The target is an ACB domain-containing protein from leotiomyceta.

Target sequence: MPVPKTPEFEAAVVASRKLVSKPSDDELLEMYALFKQGTQDPPFEEAPKPGTFDFKGKYKHSSWKKLVDEGLSPEDAQIKYVELIEKLKEKYGYDEGKEPEQVGGK

Starting minibinder: GEKVPFRIQEIDFKDYTPIYVIGEVKKRRAALEFKFDKKTGLATYIGAIDEEGEEIPPSKIKEPFKPPSYDEAINKAKKAIEKYLNQ

Predicted starting complex, target first:
Amino acid sequence: MPVPKTPEFEAAVVASRKLVSKPSDDELLEMYALFKQGTQDPPFEEAPKPGTFDFKGKYKHSSWKKLVDEGLSPEDAQIKYVELIEKLKEKYGYDEGKEPEQVGGK
Amino acid sequence: GEKVPFRIQEIDFKDYTPIYVIGEVKKRRAALEFKFDKKTGLATYIGAIDEEGEEIPPSKIKEPFKPPSYDEAINKAKKAIEKYLNQ
């Protein structure tokens, strides 16, 4: 059963696509893991596993698994996601008028 | 034989970059990972995996893997994978 999204979380998801400069891959992996943990759609146990040579996918899967193993609740993951996006807006710049970029990939 | 096609995947972390060199010979694939330290400019061998996802033992990757630069690490990784896949 998907986890309801708070209004703050939904706004942060939109904002994440309007950053002026691109975050580093470790920041993008953190965003991904918090989003997946916060939404549970699907839950981690039902998520497809990355292929043998899909190393970027393996990092995504591992980053999410770390949150699962730590016992981070979906509610807390949404809160941490909002906090992360606020930091990234300050670090990389934010353009409210920017058209959302396609997030790409799977 | 044919020239060995290679693919490079890298993940840009703040302090280091894991780099994967993936090669294929006769439809068999293998990948070698090294870590590039952005502050020192040095590369470190991490490991290698075969098509089944199993670790390729260091004894089968026969090149000493202490390259002083990114380009040398890539070249050594390609040679090591090519040698492994052609044995």
């Amino acid at each position: 059963m998907p986890v309801p999204k708070t209004p703050e979380f939904e706004a942060a998801v939109v904002a994440s696509r309007k950053l002026v400069s691109k975050p580093s891959d470790d920041e993008l992996l953190e965003m991904y893991a918090l989003f997946k943990q916060g939404t549970q759609d699907p839950p981690f146990e039902e998520a497809p596993k990355p292929g043998t040579f899909d190393f970027k996918g393996k990092y995504k899967h591992s980053s999410w698994k770390k949150l699962v193993d730590e016992g981070l609740s979906p509610e807390d993951a949404q809160i941490k996601y909002v906090e992360l996006i606020e930091k990234l807006k300050e670090k990389y710049g934010y353009d409210e008028g920017k058209e959302p970029e396609q997030v790409g990939g799977k | 034989g044919e020239k060995v096609p290679f693919r490079i995947q890298e993940i840009d972390f703040k302090d280091y970059t894991p780099i994967y060199v993936i090669g294929e010979v006769k439809k068999r694939r293998a990948a070698l990972e090294f870590k590039f330290d952005k502050k020192t400019g040095l590369a470190t061998y991490i490991g290698a995996i075969d098509e089944e996802g199993e670790e390729i033992p260091p004894s089968k990757i026969k090149e000493p893997f202490k390259p002083p630069s990114y380009d040398e690490a890539i070249n050594k990784a390609k040679k090591a994978i090519e040698k492994y896949l052609n044995q």

All structures and binding outcomes here come from computation, not from measurement.

What does R7→I + K14→Y + R29→V do to the starting binder, the first template?

Computed binding goes down sharply. In the template, binder K14 makes a backbone hydrogen bond to target D26, and binder R29 rests on target F53. The new design cannot be placed reliably, so contacts do not explain the drop.

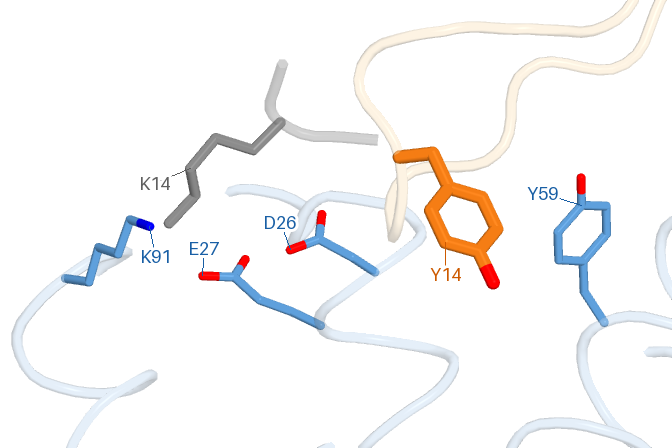
K14→Y overlaid on the template's pose near target D26 and E27, with the old side chain gray, the new one orange and target residues blue. Only one of the repeated predictions is pictured each time, with dashes for its possible hydrogen bonds; a bond that most other predictions lack is treated as absent in the text.

How does D12→K + K14→D + A30→D compare with the template?

It is expected to be a weaker binder. Binder position 12 keeps its backbone hydrogen bonds to target D25 but stops packing against it. The new loop aspartate at 14 bonds to target S24 yet sits near target D26, so charge repulsion may contribute.

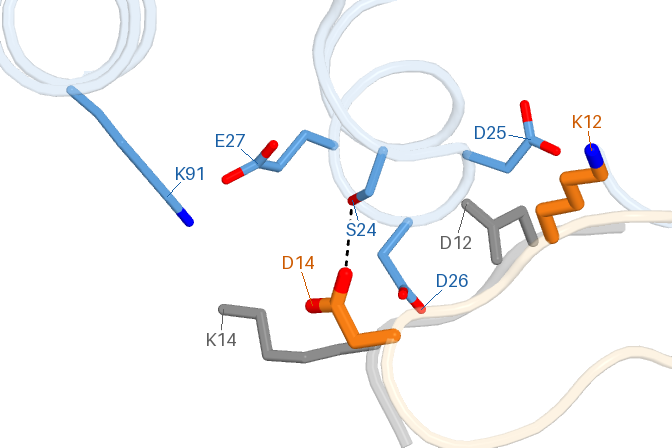
D12→K + K14→D beside target S24, D25 and D26.

What follows from F13→M + P18→N?

Computed binding goes up, and this design becomes the template. On the binder's second strand, proline only grazes target Y59, whereas asparagine packs against it and forms a hydrogen bond. Methionine keeps the loop's contact with target D26 but loses L29 and Y59. The gain may come from position 18, though neither substitution is tested alone.

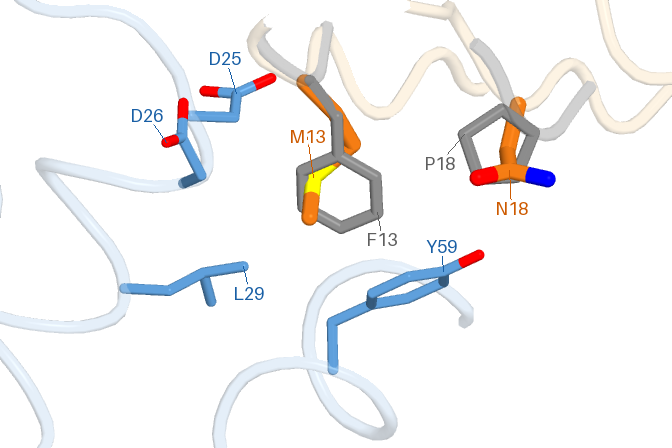
F13→M + P18→N with target D26, L29 and Y59.

What is the effect of Y20→W + R29→Y?

The pair is predicted to be harmful. Tryptophan retains tyrosine's contact with target F55 and hydrogen bond to target Y59, but no longer packs against Y59, perhaps because its larger ring fits differently. Binder position 29 meets target F53 either way.

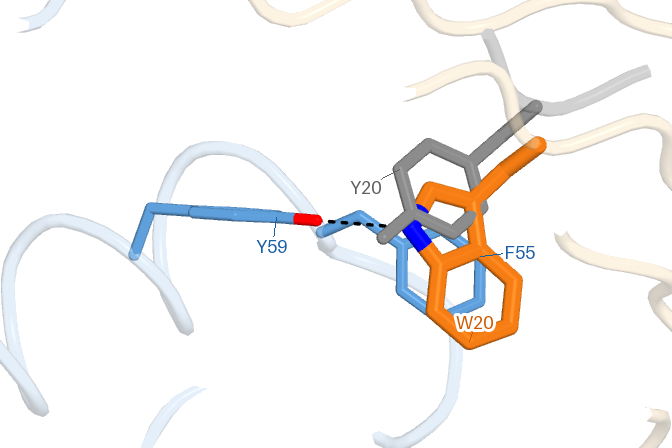
Y20→W with target F55 and Y59.

How does D12→K + Y20→T + A30→L fare?

It is predicted to diminish binding. Binder position 12 loses its packing and backbone-to-backbone bond with target D25, and the short threonine does not reach target Y59. Binder Q9 also loses its bonds to the backbone of target F53 and F55, suggesting a loosening across the interface.

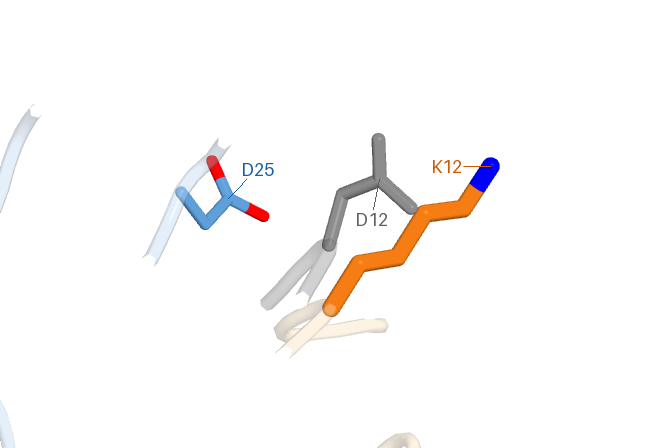
D12→K next to target D25.

What happens with M13→L + K14→F + Y20→L?

The design is expected to be a much weaker binder, and no dependable complex emerges. Leucine lacks the hydroxyl with which binder Y20 can bond to target Y59, but the two loop substitutions could matter too.

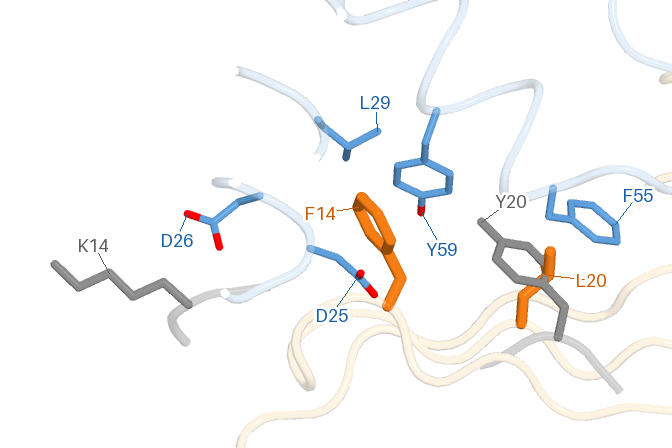
K14→F + Y20→L superimposed on the template's pose near target D26, F55 and Y59.

Does K14→R + E33→W + D50→N change the prediction?

Yes, it is computed to be strongly unfavorable. The original binder residues only skim the target: K14 at D26, E33 at Y59, and D50 at T52 and F53. With the new binding position uncertain, the cause remains unclear.

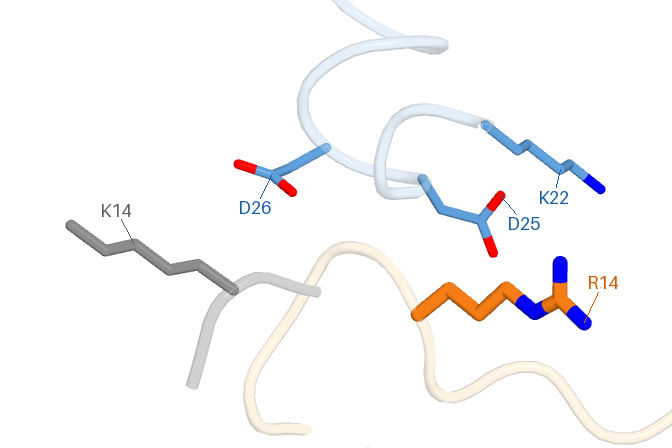
K14→R overlaid on the template's pose near target K22, D25 and D26.

Where does D12→A + M13→I + R29→L take computed binding?

It goes far down. In the template, these binder positions touch target D25, D26 and F53, respectively. The design trades two charged side chains for nonpolar ones, but yields no trustworthy structure to show which substitution matters.

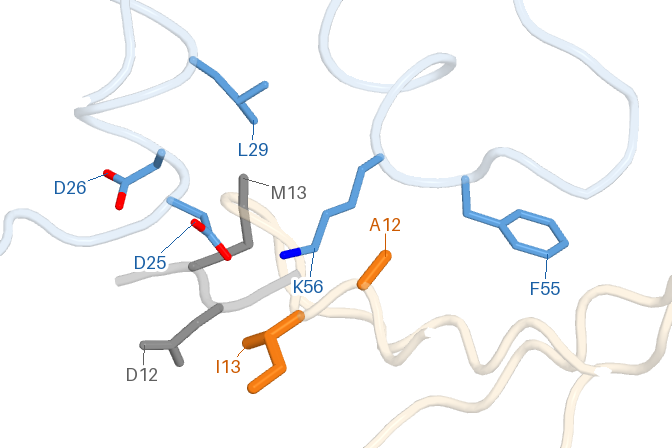
D12→A + M13→I placed on the template's pose beside target D25, D26 and L29.

What about A30→L + E51→D + E52→I?

This set is computed to be unfavorable. All three binder positions lie at the fringe of the target's T52–F53 loop both before and after, so the contacts offer no explanation.

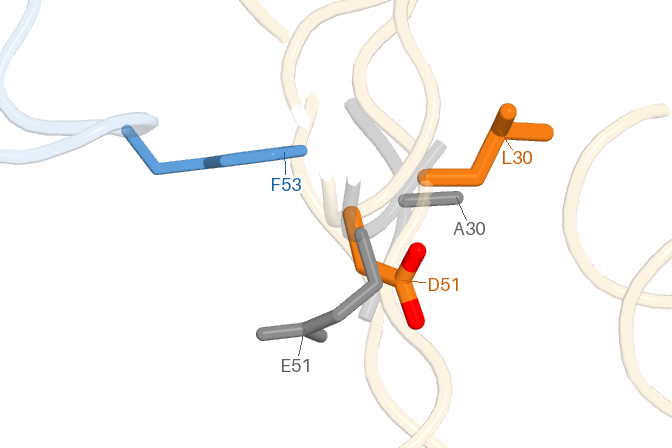
A30→L + E51→D near target F53.

How does the binder respond to I11→M + N18→L + R29→I?

Computed binding goes down. Methionine adds a contact with target L29, but leucine cannot keep asparagine's hydrogen bond to target Y59. Binder D12, Y20 and I22 also lose packing against target D25, Y59 and F53, respectively, which may outweigh the new contacts.

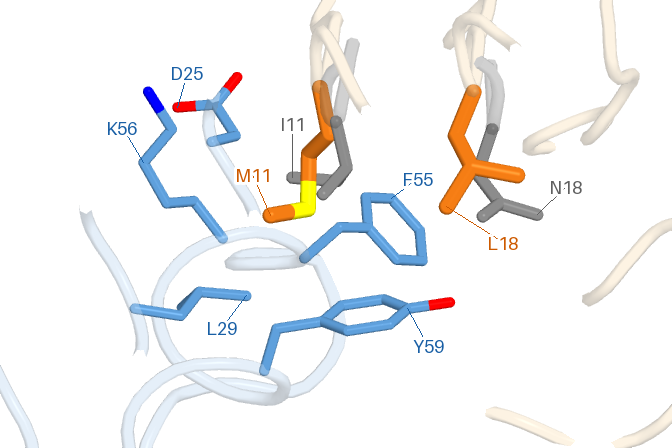
I11→M + N18→L with target L29, K56 and Y59.

What comes of Q9→L + M13→Q + E51→Q?

The combination is predicted to be very harmful, leaving no reliable bound arrangement. In the template, binder Q9 on the first strand hydrogen-bonds to the backbone of target F53, F55 and K56. Leucine's side chain cannot do this, a plausible cause that the design does not isolate.

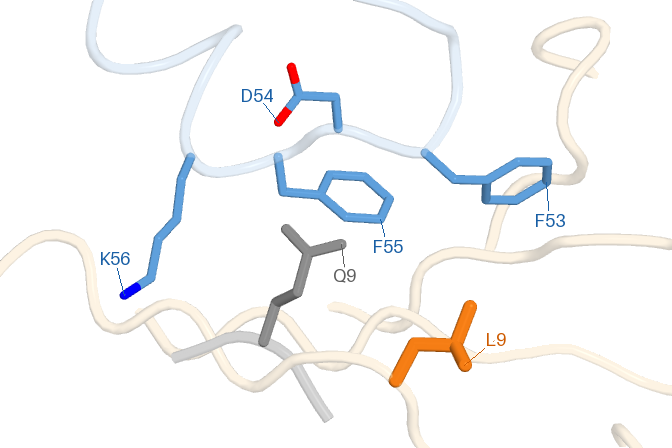
Q9→L superimposed on the template's pose by target F53, F55 and K56.

How does I11→L + D12→N + P68→M turn out?

It is predicted to boost binding and becomes the template. Leucine keeps the contacts with target K56 and Y59, asparagine keeps the backbone bonds to target D25, and binder position 68 has no lasting contact. Binder M13 now also lies against target D25 and Y59. That closer fit, or removing a negative charge beside D25, may account for the gain.

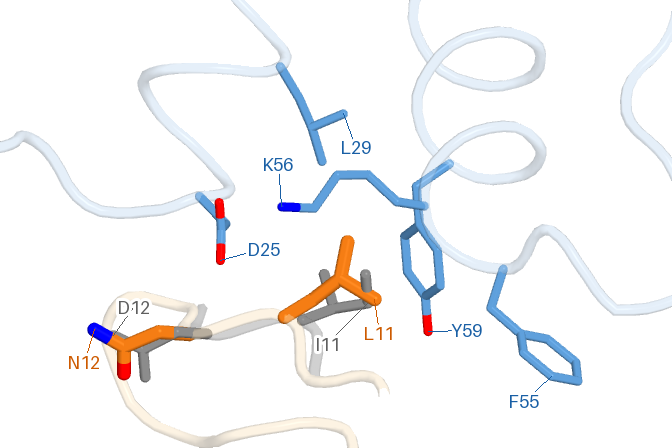
I11→L + D12→N with target D25, K56 and Y59.

What does R7→M + N18→Y + I22→L do?

It is predicted to be harmless but no improvement, so the template stays. Binder position 7 loses a faint touch on target F53, position 18 its hydrogen bond to target Y59, and position 22 its packing against target F55. These contacts may be dispensable here.

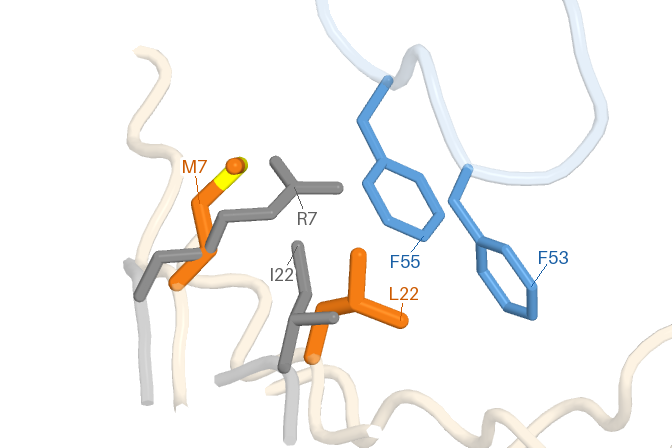
R7→M + I22→L near target F53 and F55.

What is the outcome of E2→S + N18→V + E33→H?

The design is expected to be a stronger binder and is carried forward as the template. Valine packs against target Y59 without asparagine's hydrogen bond, again suggesting that bond is optional, and binder L11 gains contact with target D25. Binder positions 2 and 33 make little or no contact, though shedding their negative charges could contribute.

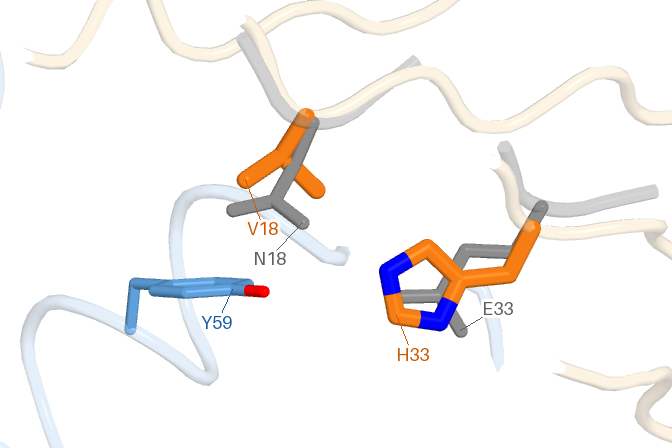
N18→V + E33→H beside target Y59.

How does L11→F + A30→E + E51→I compare?

Computed binding goes down steeply. Binder position 11 exchanges contact with target D25 for F55, while binder Q9 loses its bonds to the backbone of target F53 and F55. The bulky ring may disturb its strand neighbor, although the two peripheral substitutions cannot be excluded.

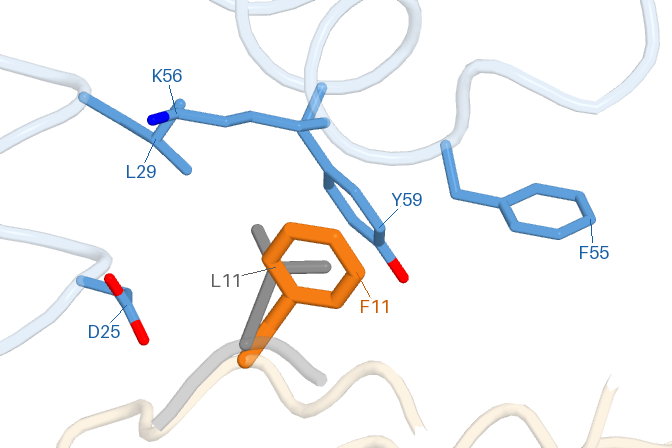
L11→F among target D25, F55, K56 and Y59.

Does R29→K + D50→N + E52→R shift computed binding?

It stays about level, and the template is retained. Lysine lies against target F53 as arginine does, consistent with a long, positive side chain suiting an aromatic ring. Binder loop positions 50 and 52 remain marginal.

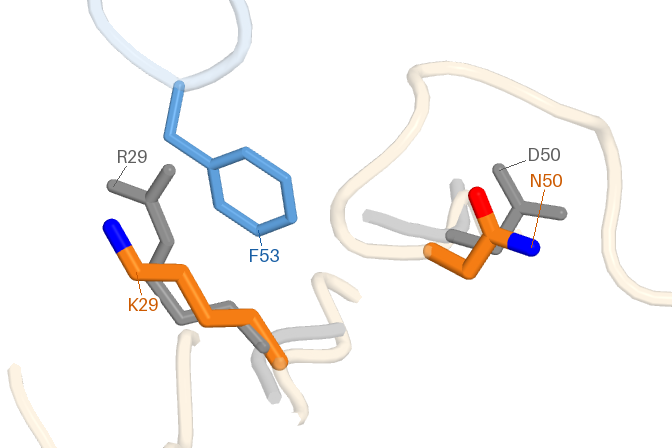
R29→K + D50→N near target F53.

What results from R29→E + I49→G?

The pair is predicted to diminish binding greatly. Glycine removes the fourth-strand side chain that covers target F55. Glutamate still meets target F53, but a negative charge may suit the ring poorly. Either substitution could be responsible.

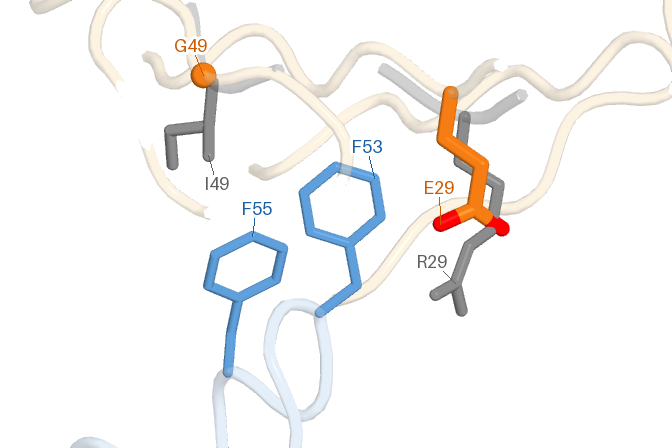
R29→E + I49→G with target F53 and F55.

How does M13→E + V18→A + Y20→H fare?

It is computed to be highly unfavorable. Glutamate gives up methionine's packing against target D25, D26 and Y59 and brings a like charge near D26. Alanine and histidine also lose packing on target Y59, although histidine keeps the hydrogen bond. Repulsion and a less covered Y59 probably both contribute.

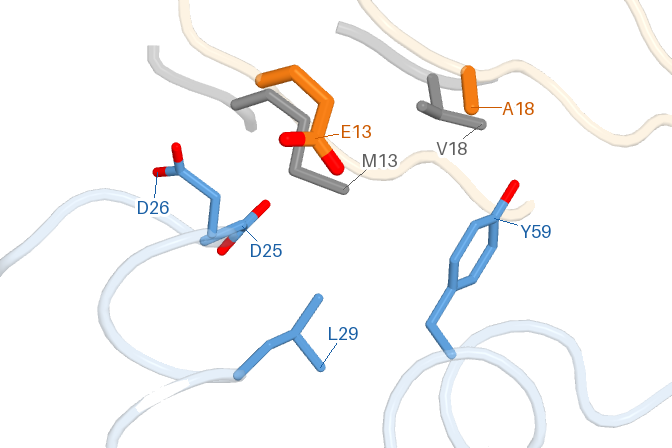
M13→E + V18→A beside target D25, D26 and Y59.

The best design overall carries E2→S + I11→L + D12→N + F13→M + P18→V + E33→H + P68→M and is expected to be a much stronger binder than the start.

Its sequence: GSKVPFRIQELNMKDYTVIYVIGEVKKRRAALHFKFDKKTGLATYIGAIDEEGEEIPPSKIKEPFKPMSYDEAINKAKKAIEKYLNQ

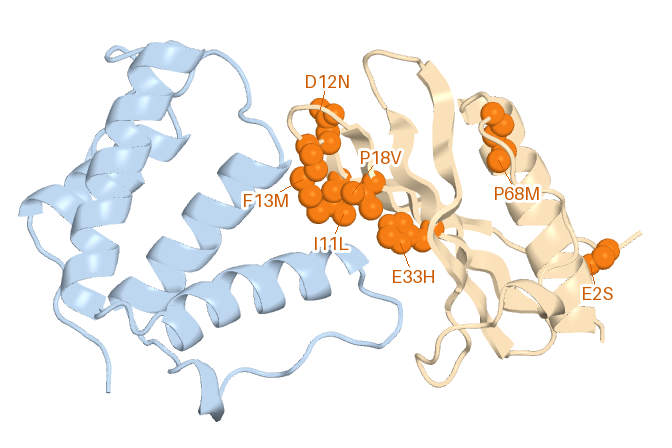
The whole final complex, with the target pale blue, the binder pale orange and side chains that differ from the start as orange spheres.

The predictions favor a binder that covers target F53, F55 and Y59 with nonpolar surface and hydrogen-bonds to the target's backbone. On the binder, that means aliphatic side chains at L11, V18, I22, A31 and I49, tyrosine at 20 to both pack against and bond with target Y59, and arginine or lysine at 29. Glutamine at 9 bonds to the backbone around target F55, while neutral asparagine at 12 and flexible methionine at 13 meet the acidic target pair D25 and D26.

The predictions disfavor acidic residues at binder positions 13 and 14, lysine at 12, a bulky ring at 11, glutamate at 29 paired with glycine at 49, and replacing Q9 or Y20. Because the substitutions always come in groups, each preference is an inference.